How does a helical binder cover a sheet whose face mixes greasy side chains with polar ones? Burying the greasy groups is generally favourable, but each polar group that loses its water needs a new hydrogen-bond partner. That is the problem posed by this site on an ACT domain-containing protein from Bacillariophycidae.

The target sequence is: MFTARTLSRNWQRQPALKRVWLSSSTDLIINAVGKDRLGIVSDITGIVIDAGGNVGDSQAAKLGPHFSLMMMVSVPTEELTSLQSRLQSMPDMNATVFESKLGSSQFTPQIGYSAYFTLEGADHPGIVHKITAALAKAGLSIDKMETDQEIAPYGGSMLFKMRGVATAAAPLAAGFDAHKIKQEMEELGDTLNCEVSLTDVVDDRYDSSFYAG

The starting design, a two-helix minibinder of 63 residues, is: RPIELDAEMLELWIAEVRRFLRQLLAERRRRGGRPDPDLEDLIAQVERAIARFEEQLRRARAQ

Folding the sequences together gives this model.
């Protein structure tokens, strides 16, 4: 089980008096993907801490055998090359780093769309990945997801269940269409011989005409 | 050692980075289009990464 987090929580802007004349920090966004394993996130944070850095807001997702991470960090500027080299040397993952000169980025995306999603059916290889990839392609971030597997009595097929919450930040992308996304998810379910549903959470509260803002 | 990325992992990665790009573009809109070279630099970095990953995805799908 895992939880995806948004970038809605930001690092506090450091007061100007904390600026150190003898050293400087570089703000980074570490973006990584790879095979999920025990301790992968703590290994990444350990590399940052070992470089003298500080870890801020992060969002991690486990998607079947795969893992993704978006992590905000700051590191001493002189350690940047070493940090990047260590991240690039990690087994079982690939990372890219974005340098941010915004300092303590202070934006809080508003939720423009929120939905519950569920899936139930026979367990297929890669089913979690297929569903979560489709949600991500639709512009939805997964805030919470749970999966459950049961072995049918007498050695039948595995019964698989998945449920969670998916969100998109305001303003919604141009062409965002919740009804079309629901239809596409149900069609994907039909292809997988699974019952898939997507149920709006804030359908009445937020006018869908806020698309692209 | 970085792993070789298959199409499924690349699709996941691109989707997550595109979500981040939308947040950056929303921030630019919230600022009313004022030039902020630091925000534009970050947007450009993210756009270049997406282009690289999309090219890798095309190559992975050709296999």
């Amino acid at each position: 089980m895992f939880t995806a987090r948004t970038l809605s929580r930001n690092w506090q802007r450091q007061p100007a008096l904390k600026r150190v004349w003898l050293s400087s920090s570089t703000d980074l966004i570490i973006n990584a993907v790879g095979k999920d394993r025990l301790g992968i996130v703590s290994d990444i944070t350990g590399i940052v801490i070992d470089a003298g850095g500080n870890v801020g807001d992060s969002q991690a997702a486990k998607l079947g055998p795969h893992f993704s991470l978006m992590m905000m960090v700051s590191v001493p500027t002189e350690e940047l090359t070493s940090l990047q080299s260590r991240l690039q040397s990690m087994p079982d993952m690939n990372a890219t780093v974005f340098e941010s000169k915004l300092g303590s980025s202070q934006f809080t995306p508003q939720i423009g769309y929120s939905a519950y999603f569920t899936l139930e059916g026979a367990d297929h290889p890669g089913i979690v990945h297929k569903i979560t990839a489709a949600l991500a392609k639709a512009g939805l971030s997964i805030d919470k997801m749970e999966t459950d597997q049961e072995i049918a009595p007498y050695g039948g097929s595995m019964l698989f269940k998945m449920r969670g919450v998916a969100t998109a930040a305001a303003p919604l992308a141009a062409g965002f269409d919740a009804h079309k996304i629901k239809q596409e998810m149900e069609e994907l379910g039909d292809t997988l011989n699974c019952e898939v549903s997507l149920t709006d959470v804030v359908d009445d509260r937020y006018d869908s005409s806020f698309y692209a803002g | 050692r970085p792993i070789e990325l298959d199409a499924e992992m690349l699709e996941l990665w691109i989707a997550e980075v595109r979500r981040f790009l939308r947040q950056l573009l929303a921030e630019r809109r919230r600022r009313g289009g004022r030039p902020d070279p630091d925000l534009e630099d970050l947007i450009a970095q993210v756009e270049r990464a997406i282009a690289r990953f999309e090219e890798q995805l095309r190559r992975a799908r050709a296999q």

No binding experiment backs what follows: structures and outcomes alike are computed predictions. Each mutant is made from, and compared with, the best design so far, called the reference.

## Position 29: arginine to isoleucine

Would the R29I mutant be preferred over the starting design for engaging the target?

No, neither is predicted to bind better. At this position in the first helix, neither arginine nor isoleucine keeps a lasting contact with the target, which may be why trading a charge for a branched hydrocarbon matters so little. The starting design remains the reference.

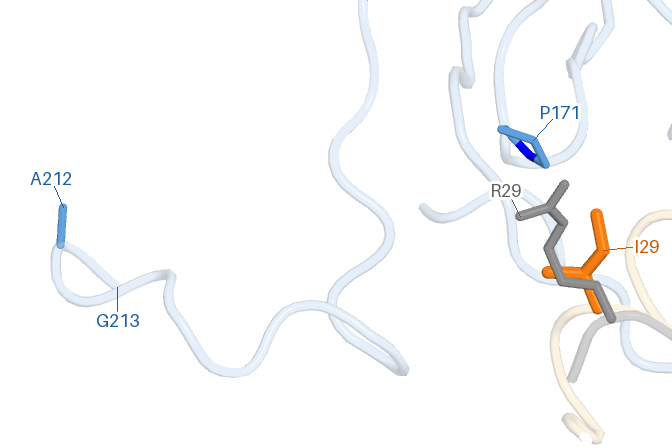
R29I is shown with the old side chain in gray, the new one in orange, and target residues P171, A212 and G213 in blue. These views use one predicted model apiece and draw its polar contacts as dashes; the text goes by what most predictions agree on, which may be fewer bonds.

## Position 16: glutamate to glutamine

Is E16Q worth synthesizing if my goal is tighter binding?

Yes, it is predicted to bind better. The glutamate, in the first helix, only grazes target S68 and M70. Glutamine rests against both and hydrogen-bonds to target N31, S68 and the backbone of L69. An amide can donate hydrogen bonds and is cheaper to bury than a carboxylate, which probably suits this polar patch.

Elsewhere, binder E11 meets target H129, binder R19 forms a salt bridge with target D143, and binder R22 hydrogen-bonds to target S141, although binder R52 loses its bond to target T96. E16Q is carried forward.

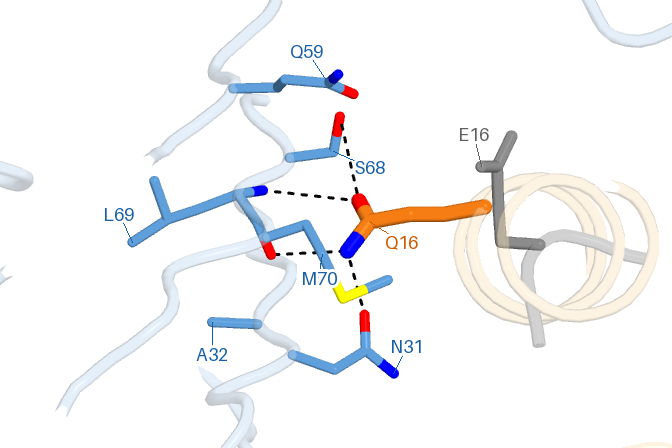
E16Q is shown with target N31, Q59, S68, L69 and M70.

## Position 38: aspartate to glutamate

How does D38E affect the thermodynamic favourability of binding?

It is predicted to go down. Both acids lie against target loop residues K101 and L102 from the start of the second helix, while binder R29 loses its packing with target P171. The charge is unchanged, so the extra length may be awkward here, though the local contacts show no cause.

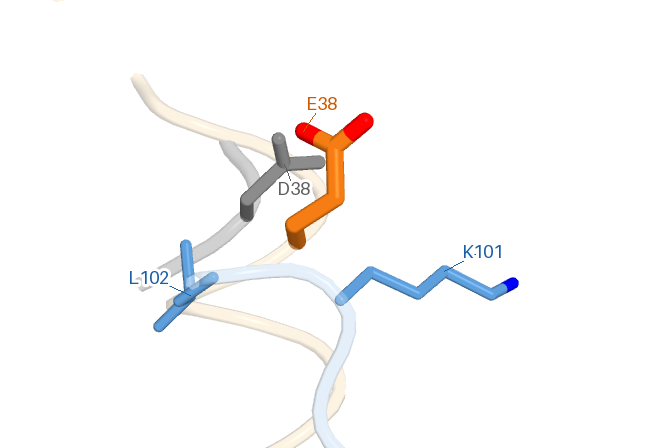
D38E is shown beside target K101 and L102.

## Position 11: glutamate to tyrosine

Could you check whether E11Y gives the target a stronger partner than the reference?

The prediction is an equivalent partner. The glutamate, in the first helix, touches and hydrogen-bonds to target H129. Tyrosine spreads across target H129, T132 and A133, bonding to T132 and to the backbone of the other two. Losses nearby may cancel that gain: binder L12 leaves target L63, and binder Q16 gives up its bond to the target's L69 backbone. The swap is not kept.

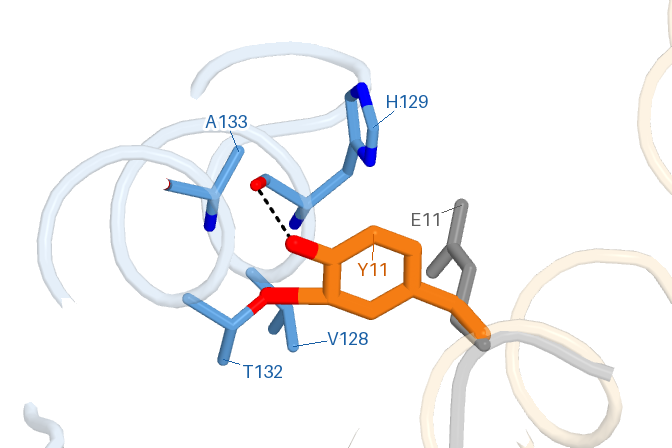
E11Y is shown with target V128, H129, T132 and A133.

## Position 11: glutamate to leucine

Would E11L engage the target better than the reference does?

No, the two are expected to bind about equally. Leucine keeps the contact with target H129 but cannot make glutamate's hydrogen bond. This suggests that the bond is worth little, or that nonpolar contact makes up for it. Glutamate stays.

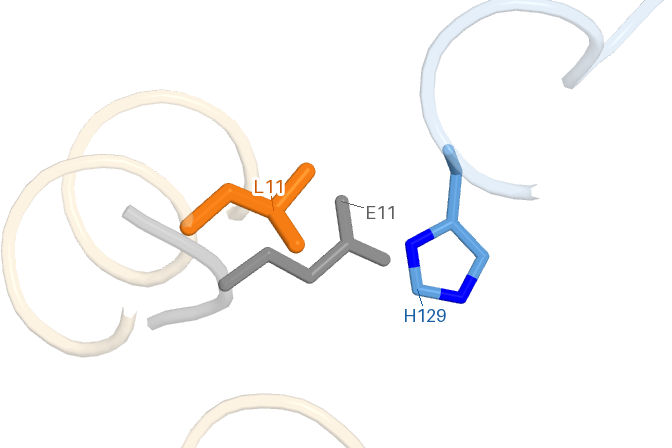
E11L is shown next to target H129.

## Position 49: alanine to lysine

If I want tighter binding, is A49K worth making?

No, it is predicted to bind worse. The alanine, in the second helix, sits against target F98, and lysine reaches target T96 as well. Binder V17 gains contact with target N31, but binder F20, Q45 and F53 part from target F98, E99 and T96, respectively. The long side chain probably crowds a close fit.

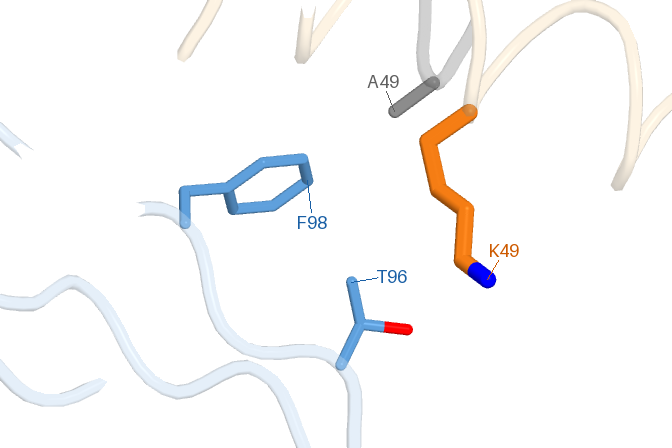
A49K is shown with target T96 and F98.

## Position 45: glutamine to phenylalanine

What does Q45F do to the favourability of binding?

It falls sharply in the prediction. The glutamine, in the second helix, lies against target E99 and hydrogen-bonds to its backbone. The mutant cannot be placed reliably on the target, so its contacts are unknown. Plausibly, a bulky ring unable to make that bond is a poor match for this strand.

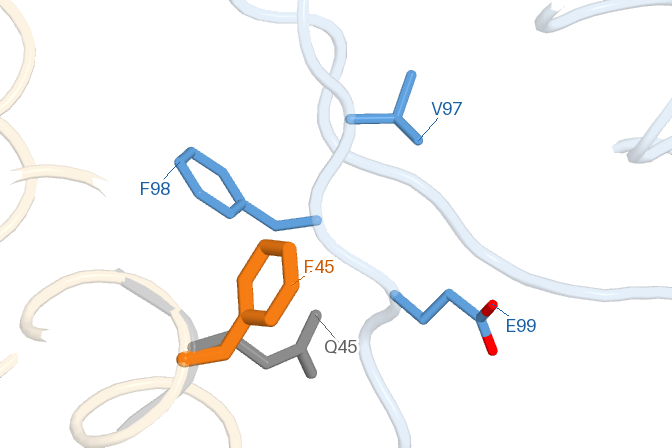
The Q45F mutant is laid onto the earlier design's pose, beside target V97, F98 and E99.

## Position 27: glutamate to arginine

Can you tell me whether E27R makes a stronger partner for the target?

It makes an equivalent one, as modelled. The glutamate, late in the first helix, just brushes target F107. Arginine reaches target L102 and Q106, hydrogen-bonding to the latter. Binder R30 also picks up target A170 and P171, while binder Q45 loses its packing with target E99. The added loop contacts bring no evident net gain, and the reference stands.

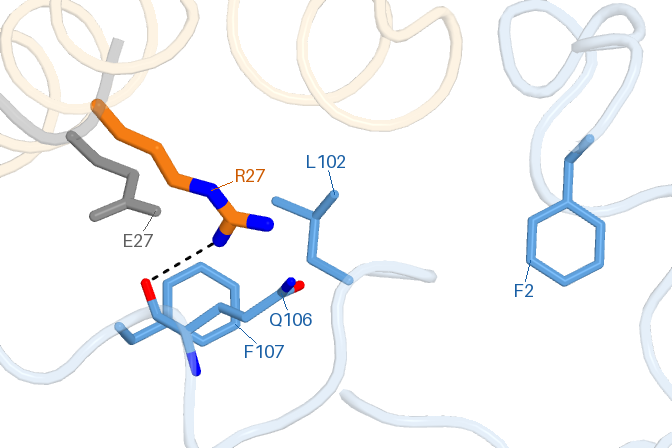
E27R is shown with target F2, L102, Q106 and F107.

## Position 2: proline to valine

Would P2V be preferred over the reference for engaging the target?

No, the reference is predicted to bind better. In the binder's opening loop, proline touches target Q88, whereas valine touches target N94. Binder I3 and E11 lose target G34 and H129, respectively, and binder R19 loses its hydrogen bond to target Q59. Proline restricts the backbone and may help hold this loop in place.

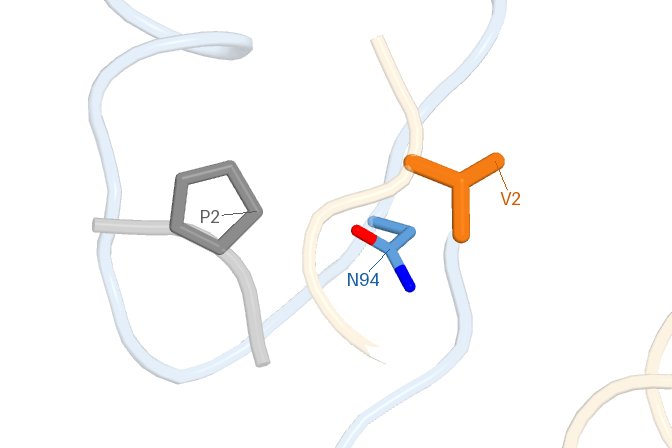
P2V is shown near target N94, with the old binder laid onto the new pose.

## Position 39: leucine to tyrosine

Is L39Y worth synthesizing for a tighter complex?

No, weaker binding is expected. Either side chain reaches target L102 from the second helix. With tyrosine, however, binder Q16 loses its packing with target S68, and binder R29 lets go of target P171. The larger ring may shift how the binder sits.

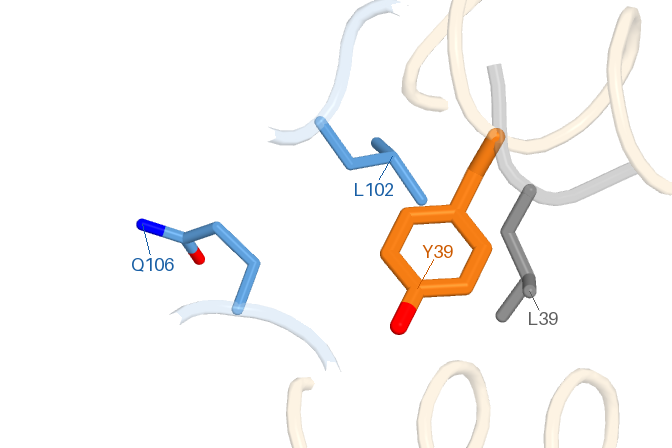
L39Y is shown with target L102 and Q106.

## Position 38: aspartate to alanine

How is the favourability of binding affected by D38A?

It is predicted to go up. Alanine touches target K101 and L102 just as aspartate does, and binder Q45 loses its packing with target E99, so the contacts do not explain the gain. Since glutamate fares worse, a small, uncharged side chain may fit best, despite the target lysine next to it. D38A joins E16Q in the reference.

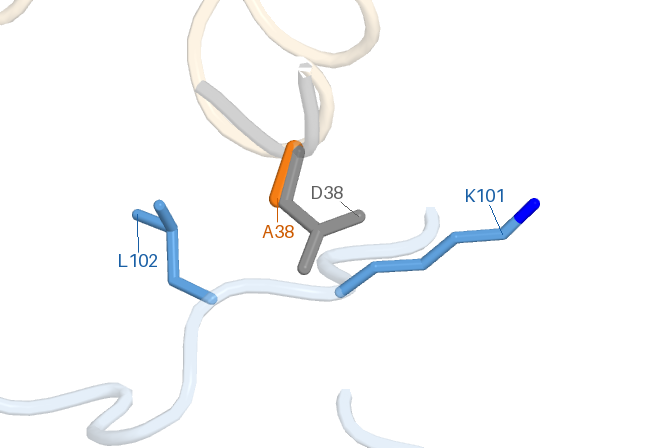
D38A is shown beside target K101 and L102.

## Position 1: arginine to phenylalanine

Could you check whether R1F gives the target a stronger partner?

The prediction is a much weaker one. The binder's first residue makes a backbone-to-backbone hydrogen bond with target S89 as arginine, but finds no stable contact as phenylalanine. Binder L5 and Q45 gain target V33 and F98, while binder W13 and Q16 lose packing with target A95 and S68, and binder R22 loses its bond to target S141. Phenylalanine has the same backbone atoms, so the effect is probably indirect, perhaps through a repositioned loop.

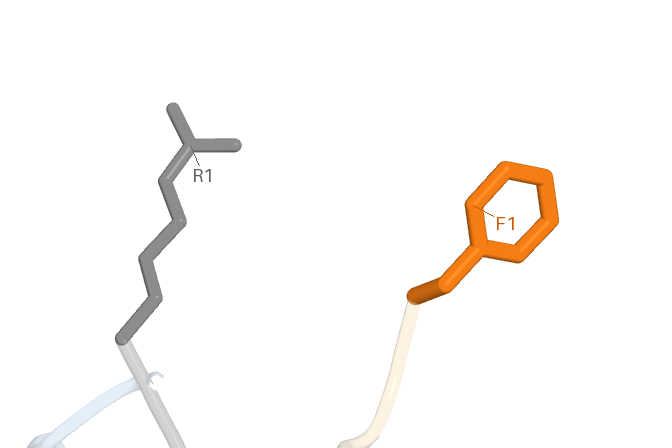
R1F is shown with the old binder laid onto the new pose and no target residue close enough to draw.

## Position 11: glutamate to lysine

Would E11K be a better choice than the reference for engaging the target?

No, the reference is predicted to bind far better. Glutamate touches target H129, whereas lysine settles on nothing. Binder R19 and R22 also lose target S141, and binder R29 loses its bond to the target's P171 backbone. Tyrosine and leucine are both tolerated here, so the added positive charge is a likelier cause than the missing acid.

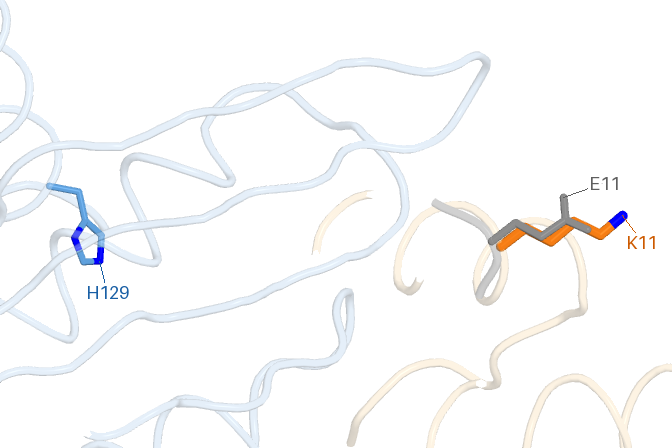
E11K is shown next to target H129.

## Position 45: glutamine to arginine

Should I synthesize Q45R if I am after tighter binding?

No, it is expected to bind far worse. Glutamine hydrogen-bonds to the backbone of target E99, and with arginine no trustworthy bound arrangement emerges. Arginine can donate hydrogen bonds, yet fails as phenylalanine does, which suggests that glutamine's size and geometry matter here.

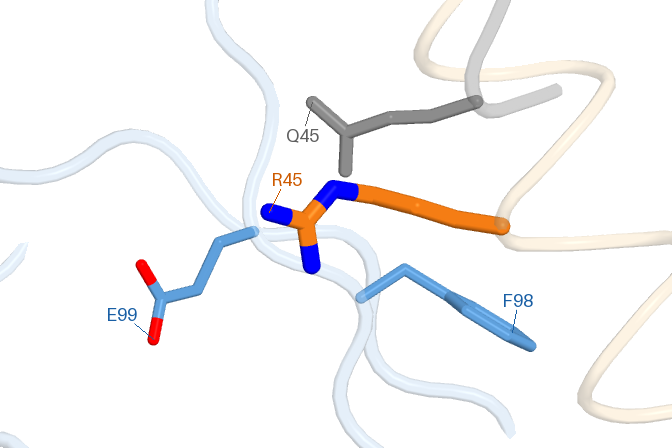
Q45R is shown with target F98 and E99.

## Position 26: alanine to glutamine

How does the favourability of binding respond to A26Q?

It goes down in the prediction. The alanine, in the first helix, nestles against target A169, which glutamine only skims. Binder R19 and R22 lose target S141, and binder Q23 loses target P109. A methyl group probably lets the helix approach more closely than a long polar side chain does.

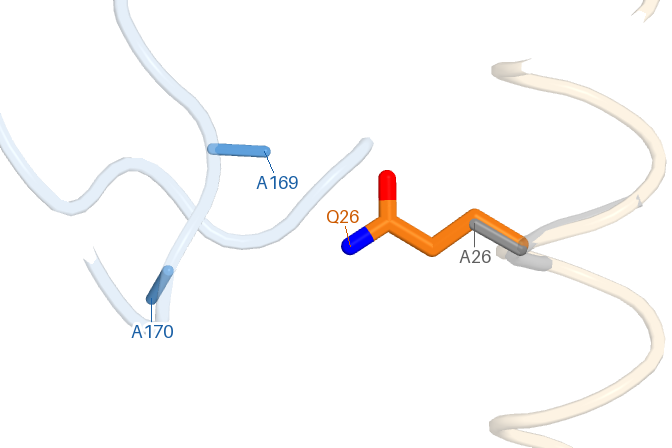
A26Q is shown near target A169 and A170, with the old binder laid onto the new pose.

## Position 5: leucine to alanine

Does L5A give the target a stronger partner than the reference?

No, a weaker one is predicted. The leucine, in the opening loop, leans on target N94, which alanine hardly reaches. Binder Q16 gains a hydrogen bond to target N31, but binder I3 loses target G34 and D92, and binder R22 loses its bond to target S141. Leucine's bulk seems to help seat the loop.

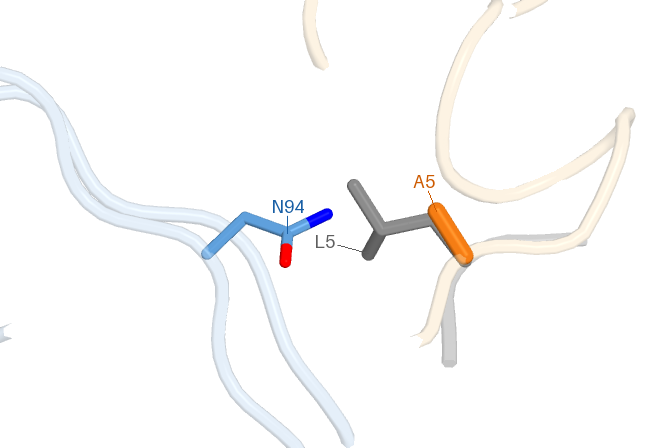
L5A is shown near target N94, with the old binder laid onto the new pose.

## Position 13: tryptophan to glutamine

Would W13Q be preferred over the reference for engaging the target?

Yes, it is predicted to bind better. The tryptophan, in the first helix, covers target N31, V33, N94, A95 and T96. Glutamine keeps the V33 contact and hydrogen-bonds to N31. Binder L5, M9 and L12 now reach target V33, K35 and F67, respectively, though binder F20 loses target F98. A smaller amide may suit this largely polar patch while letting its neighbours close in. W13Q is carried forward with E16Q/D38A.

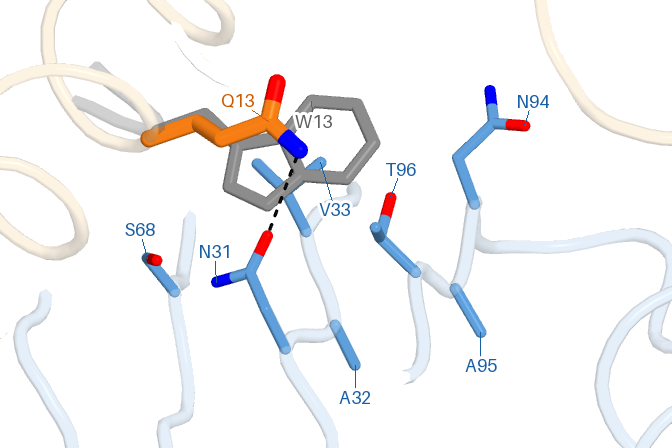
W13Q is shown with target N31, V33, N94, A95 and T96.

## Position 16: glutamine to serine

Is Q16S worth making if my goal is tighter binding?

Probably not, as predicted binding looks unchanged. Glutamine lies against target S68, L69 and M70, hydrogen-bonding to S68 and the backbones of Q59 and L69. Serine bonds to target N31 and S68. Binder F20 regains target F98 and binder Q23 bonds to target Q59, but the contacts that binder L5, M9 and L12 gain with W13Q disappear. Either neutral hydrogen-bonding residue appears to serve, and glutamine stays.

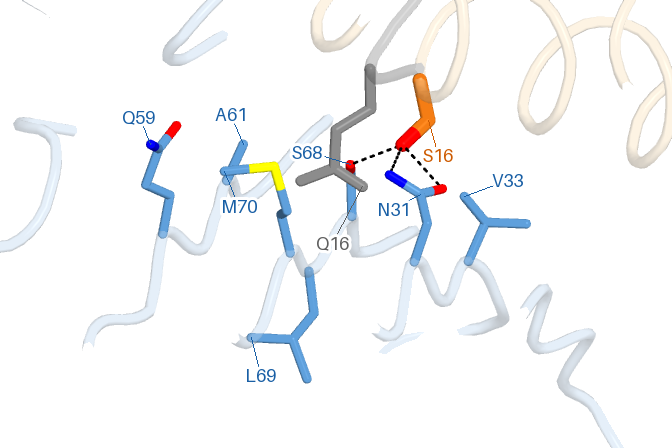
Q16S is shown with target N31, Q59, S68, L69 and M70.

## The resulting design

The best design overall is W13Q/E16Q/D38A, which is predicted to bind far better than the starting design.

Its sequence is: RPIELDAEMLELQIAQVRRFLRQLLAERRRRGGRPDPALEDLIAQVERAIARFEEQLRRARAQ

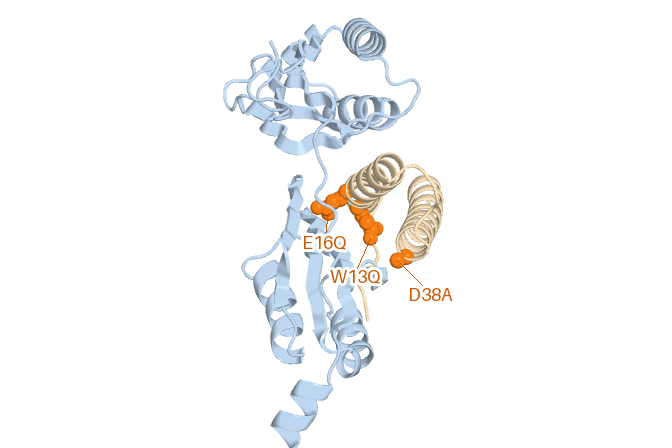
The whole final complex is shown with the target in pale blue, the binder in pale orange, and the side chains changed by W13Q/E16Q/D38A as orange spheres.

## What does this target want from a binder?

The predictions favour neutral hydrogen-bonding side chains over the polar part of the sheet, around target N31 and S68: glutamine at binder position 13, and glutamine or serine at 16. They also favour glutamine at binder position 45, beside the backbone of target E99, where both phenylalanine and arginine are very costly.

Nonpolar contacts surround these bonds, with binder L12 on target L63, binder F20 on target I29 and M70, and binder V46 on target F98. Binder R19 adds a salt bridge to target D143. None of these four is swapped, so their importance is inferred from the modelled structure alone.

Alanine is favoured at binder positions 26, 38 and 49, where the larger residues tried all fare worse, and leucine is preferred to tyrosine at 39. The binder's opening loop does best with R1, P2 and L5 intact. Binder position 11 accepts glutamate, tyrosine or leucine, but lysine is one to avoid. Extra contacts alone, as with E11Y and E27R, bring no predicted gain; what the predictions favour is a side chain whose size and polarity match the patch it covers.